Student: What is the starting design, and how does it sit on its target?

The target is a DUF1244 domain-containing protein from Erythrobacter: MDTNTDPLDQLPDAVAATAFRRLVRHLRHRHDAQNIDLMGLAGFCRNCLADWIVDGGFDGDKATAREVIHGMPQDEWKATRQTPATPEQLARMEASLARNAKE

The starting design is a 74-residue minibinder: GLKDFSDDELVEFFEKYAKRQSPAIYMDALYMKLQVVFGKDYDDMSLSELLKDPKLKEVIIDFIDRNFGHYLNQ

Tutor: All the structures and outcomes here come from a prediction model, so real binding may differ. The binder rests mainly on its second helix. Its Ile25 packs against the target's Phe44, Cys48 and Trp52, and its Met32 sits among the target's Asn35, Ile36, Met39, Cys45 and Met93. Binder residues Tyr26, Ala29 and Phe63 meet the target's Leu97. In a binder loop, Asp41 and Asp43 form salt bridges with the target's Lys78, and Asp43 also pairs with the target's Arg66.

Student: What does the mutation Ala24Ser do in the binder's second helix?

Tutor: It is predicted to be harmless, with no real gain. Ala24 packs against the target's Asp51, and serine hydrogen bonds to that residue instead. The binder's Phe68 and Tyr71 also pick up contacts with the target's Ala101. The new bonding may only repay the cost of taking polar groups out of water. The starting design remains the current lead.

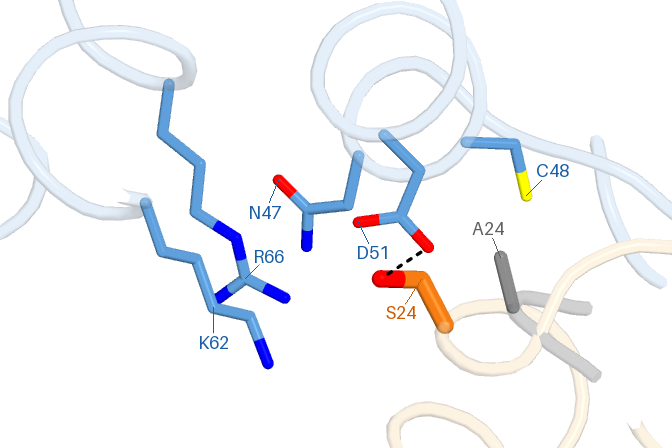
Ala24Ser, with the old side chain in gray, the new one in orange and target residues, including Asp51, in blue. Throughout, dashed lines are the polar contacts of just the one model drawn; the discussion ignores those that don't recur across predictions.

Student: And Asp43Glu, in the binder's loop?

Tutor: The modelled interface is about as good as before. Glutamate keeps the salt bridges to the target's Arg66 and Lys78, and its longer side chain adds a hydrogen bond to the target's Gln74. Either acid seems to suit this positive patch, and Asp43 stays.

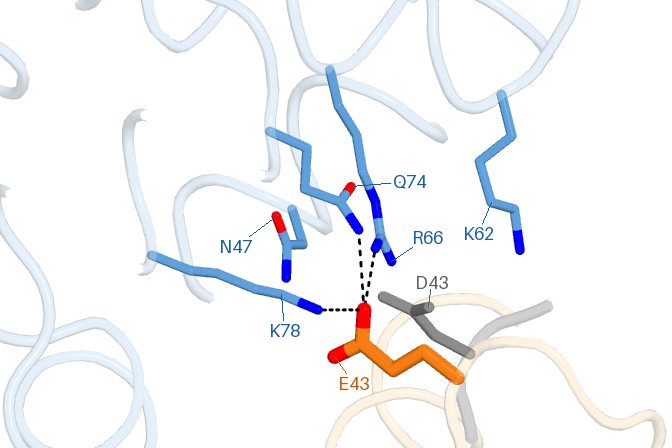
Asp43Glu beside the target's Arg66, Gln74 and Lys78.

Student: What about Ala29Val, in the second helix?

Tutor: That design is predicted to bind worse, so the mutation is dropped. Valine touches the target's Met93 and Leu97 just as alanine does, but the binder's Met32 loses its packing on the target's Met39. The branched side chain probably takes up too much room, disturbing the fit nearby.

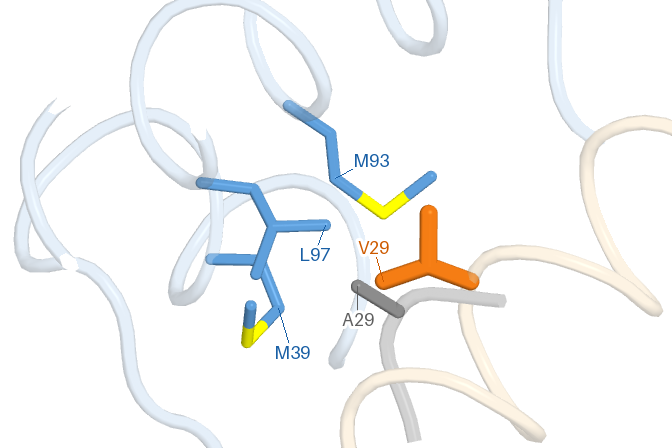
Ala29Val with the target's Met39, Met93 and Leu97.

Student: How does Gln21His fare, in the first helix?

Tutor: It makes little predicted difference. Gln21 hydrogen bonds to the backbone of the target's Asn100 and packs against Asn100 and Ala101. Histidine bonds to the backbone of both but packs only on Ala101. One hydrogen bond donor apparently stands in for another, and glutamine is retained.

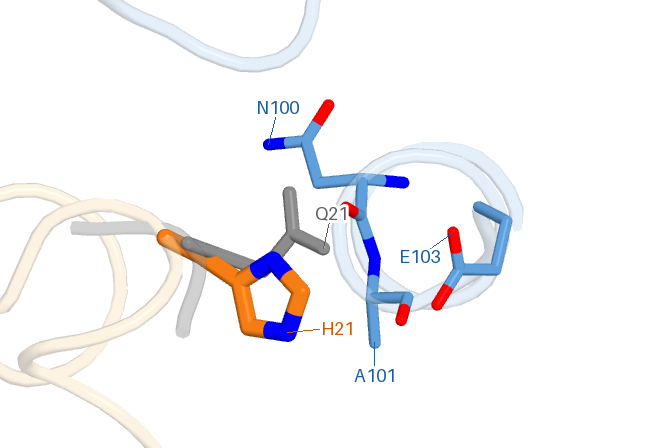
Gln21His near the target's Asn100, Ala101 and Glu103.

Student: What happens with Ala29Gly?

Tutor: The modelled interface improves, and this becomes the current lead. Where alanine packs on the target's Met93 and Leu97, glycine only grazes them and Met39. Meanwhile, the binder's Asn67 gains a hydrogen bond to the backbone of the target's Ala98, and its Phe68 packs on the target's Ala101. Glycine usually costs a helix some stability, but together with the valine result, this suggests that less bulk here lets the surrounding surfaces settle together.

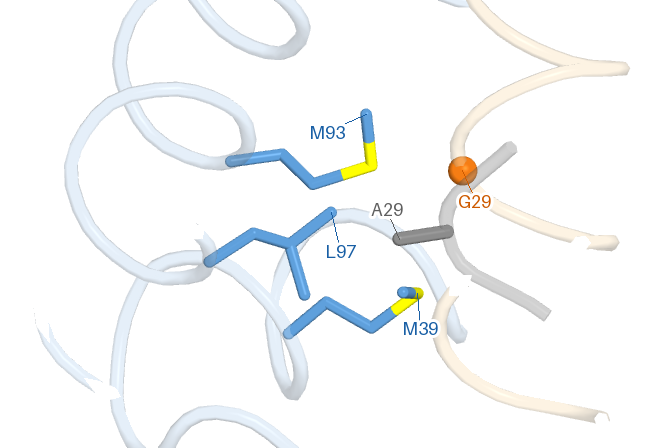
Ala29Gly with the target's Met39, Met93 and Leu97.

Student: What does Lys33Asn do, one helical turn along?

Tutor: It is predicted to be harmful, and lysine stays. Lys33 lays its long chain against the target's Leu90 and Glu94 and forms a salt bridge with Glu94. Asparagine offers only a hydrogen bond to Glu94, and the binder's Asn67 loses its bond to the target's Ala98. The position likely benefits from both reach and positive charge.

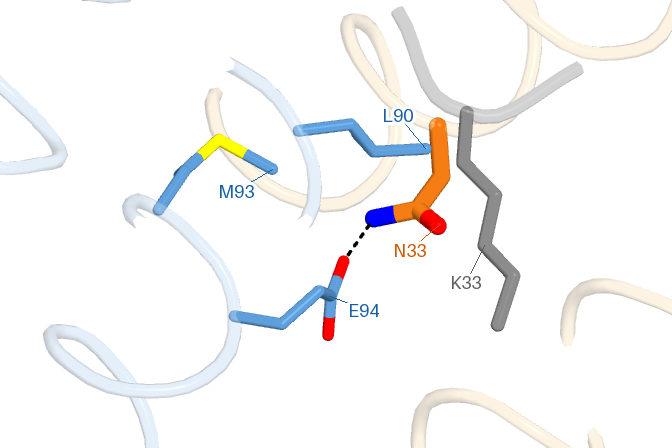
Lys33Asn beside the target's Leu90, Met93 and Glu94.

Student: And Asp28Asn, on the same helix?

Tutor: This one is predicted to bind better and takes over as the current lead. Asp28 packs on the target's Asn47 and forms a salt bridge with the target's Arg66. Asparagine keeps the packing and hydrogen bonds to both Arg66 and Asp51 of the target. Elsewhere, the binder's Ile25 gains packing on the target's Trp52, its Met32 on Cys45, and its Asp43 gains a backbone hydrogen bond with the target's Lys62.

Student: Why would giving up a salt bridge help?

Tutor: In the starting design, Asp28 also lies near the target's Asp51, a like charge. An amide can donate a hydrogen bond to an acid and accept one from an arginine, so it plausibly suits this mixed patch better.

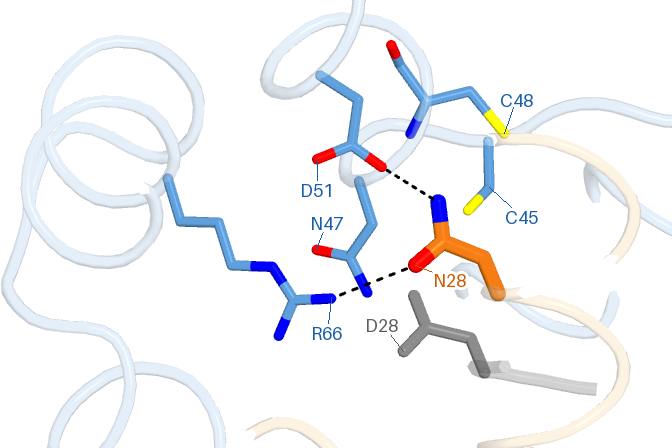
Asp28Asn among the target's Asn47, Cys48, Asp51 and Arg66.

Student: What about His70Arg, in the binder's fourth helix?

Tutor: The modelled interface neither improves nor deteriorates appreciably. His70 just brushes the target's Ala101, while arginine reaches its backbone with a hydrogen bond. Such a bond at the rim competes with water and may be worth little. The current lead stands.

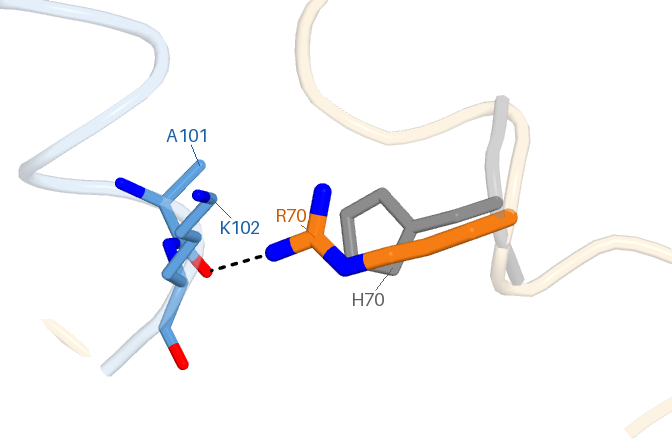
His70Arg near the target's Ala101 and Lys102.

Student: How does Arg66Asn turn out, at the binder's own position 66?

Tutor: It is predicted to be harmless, though it is not carried forward. The binder's Arg66 packs against the target's Glu94 and forms a salt bridge with it, whereas asparagine only skims the target's Ala98. However, the binder's Asp62 is no longer close to Glu94, so a lost repulsion may offset the lost attraction.

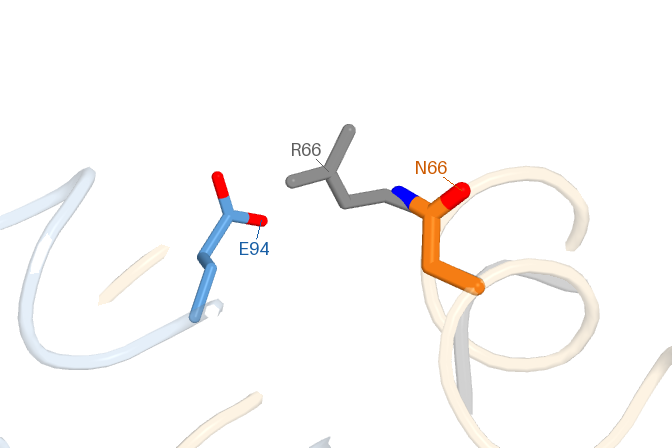
The binder's Arg66Asn with the target's Glu94.

Student: And His70Asn?

Tutor: Predicted binding stays about level, and histidine remains. Its light touch on the target's Ala101 gives way to no lasting contact at all. Since histidine, arginine and asparagine fare alike, this position seems to contribute little.

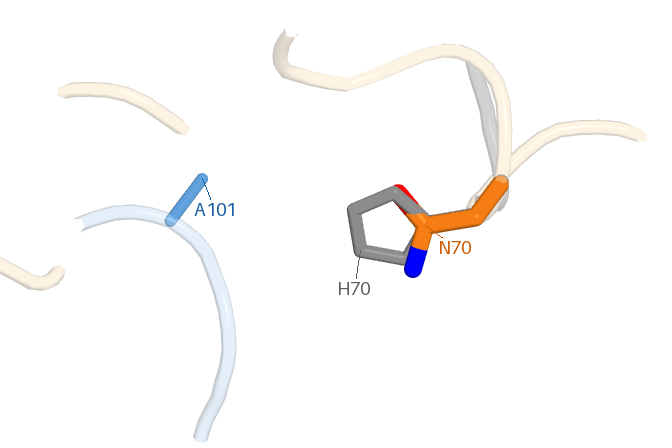
His70Asn with the target's Ala101.

Student: What happens when Tyr26Val and Tyr71Phe come together?

Tutor: The modelled interface deteriorates, and both are discarded. The binder's Tyr26 packs on the target's Leu97 and Ala101 and hydrogen bonds to the Ala101 backbone, while valine makes no stable contact. Binder position 71 grazes Ala101 with either ring. The binder also loses the bond from Gln21 to the target's Asn100 and the packing of Asn67 on Leu97, although its Asp62 moves away from the target's Glu94. Losing the ring and hydroxyl of Tyr26 is a plausible cause, but the trial cannot separate the two mutations.

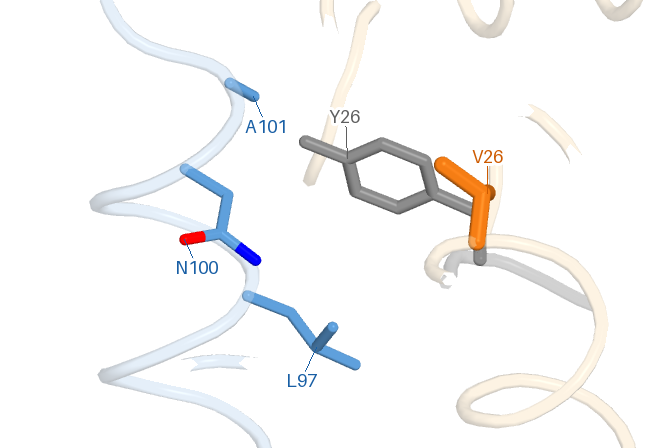
Tyr26Val beside the target's Leu97, Asn100 and Ala101.

Student: What does Ala24Leu do?

Tutor: It is predicted to be harmful, so alanine stays. Leucine still packs on the target's Asp51, but the binder's Ser22 loses its hydrogen bond to the target's Trp52. With serine tolerated earlier, the likely lesson is that a small residue fits here, while a bulky hydrophobic one sits poorly against the acid.

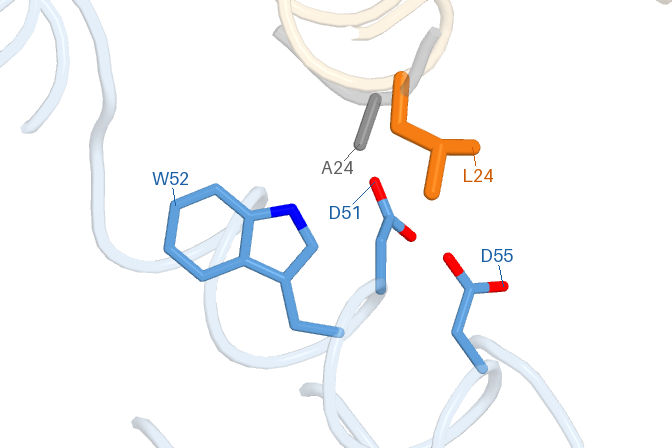
Ala24Leu near the target's Asp51, Trp52 and Asp55.

Student: How about Tyr31His, in the second helix?

Tutor: The design is predicted to bind better and becomes the current lead. Tyrosine and histidine both make only glancing contact with the target's Lys62, so the contacts do not explain the gain.

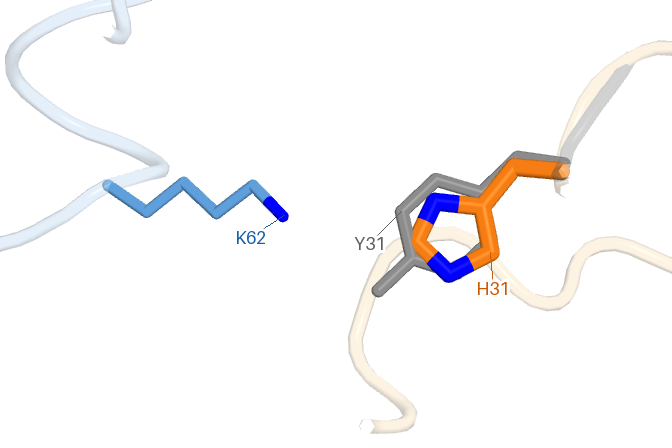
Tyr31His with the target's Lys62.

Student: And Gln35Glu, further along that helix?

Tutor: The modelled interface is essentially no better or worse, so the current lead holds. Gln35 has no lasting contact with the target, and glutamate forms a salt bridge with the target's Lys78. But the binder's Asp41 now lies near the target's Asp75, and those like charges may cancel the benefit.

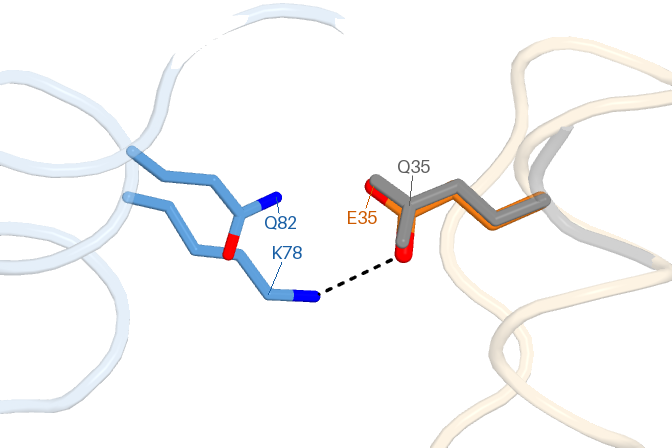
Gln35Glu beside the target's Lys78 and Gln82.

Student: What does Glu12Lys do in the first helix?

Tutor: It is predicted to be harmless, with no advantage, and is left out. Neither side chain keeps up any contact with the target, which probably explains why reversing the charge matters so little.

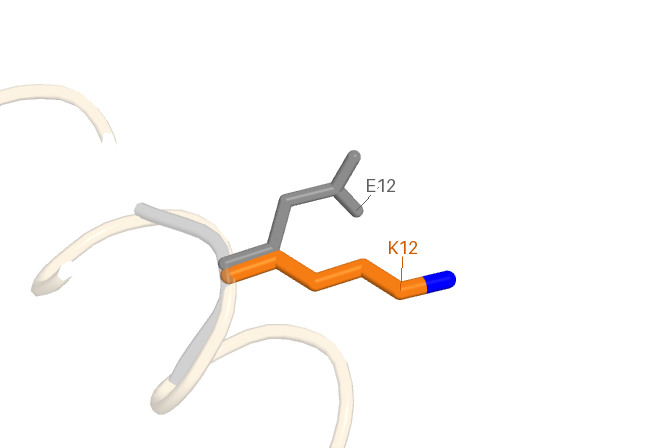
Glu12Lys, with no target residue near enough to be drawn.

Student: What about Pro23Ile combined with Gln35Glu?

Tutor: The pair is predicted to be helpful, and both enter the current lead. The binder's Glu35 again bridges to the target's Lys78, while position 23 stays out of steady contact as either proline or isoleucine. Since Gln35Glu alone changes little, Pro23Ile appears to matter, either by itself or in combination. It might adjust the start of the second helix, but the contacts do not show how.

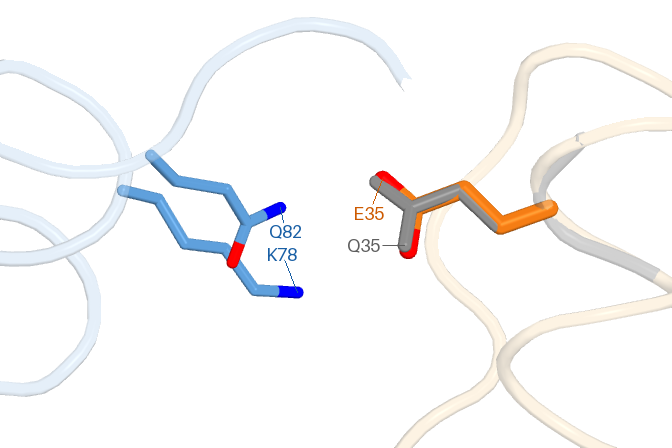
Gln35Glu, from the paired trial, with the target's Lys78 and Gln82.

Student: And Glu35Asp together with Phe68Arg?

Tutor: That design is predicted to bind far worse, and neither mutation is kept. The shorter aspartate loses the salt bridge to the target's Lys78, and arginine loses the packing of Phe68 on the target's Ala101. The binder's Gln21 also stops packing on the target's Asn100, and its Ser22 no longer bonds to or packs on the target's Trp52. The damage is spread across the interface and cannot be assigned to either mutation alone.

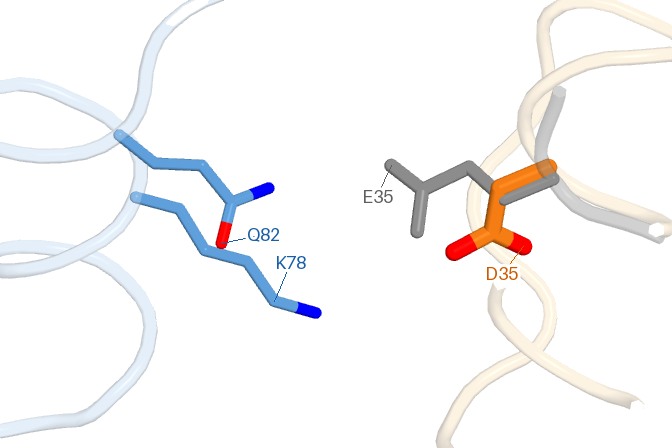
Glu35Asp near the target's Lys78 and Gln82.

Student: Which design comes out best overall?

Tutor: The one carrying Pro23Ile, Asp28Asn, Ala29Gly, Tyr31His and Gln35Glu. It is predicted to bind far better than the start, and its interface is modelled with confidence.

Its sequence is: GLKDFSDDELVEFFEKYAKRQSIAIYMNGLHMKLEVVFGKDYDDMSLSELLKDPKLKEVIIDFIDRNFGHYLNQ

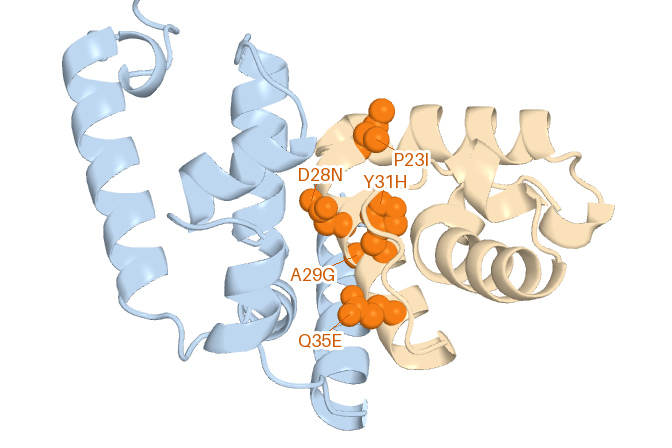
The final complex, with the target in pale blue, the binder in pale orange and the side chains that differ from the start as orange spheres.

Student: So what does this target want from a binder?

Tutor: The predictions favor a closely seated helix. Its hydrophobic Ile25 lies against the target's Phe44, Cys48 and Trp52, and its Met32 against the target's Ile36, Met39 and Met93, though neither is varied in these trials. Binder position 29 does best as glycine, 24 as a small residue, and 28 as a neutral amide between the target's Asp51 and Arg66. Histidine is preferred to tyrosine at 31, for unclear reasons.

Around that core, the favored design sets the binder's aromatic Tyr26, Phe63 and Phe68 against the target's Leu97 and Ala101, and a long, positive Lys33 against the target's Leu90 and Glu94. Acids at binder positions 41 and 43 meet the target's Lys78, as does Glu35, whose predicted benefit appears only alongside Ile23.

The predictions argue against bulk at binder positions 24 and 29, an acid at 28 and a short, neutral residue at 33. They also caution against replacing Tyr26 or Phe68, or shortening Glu35, although that evidence comes only from paired mutations.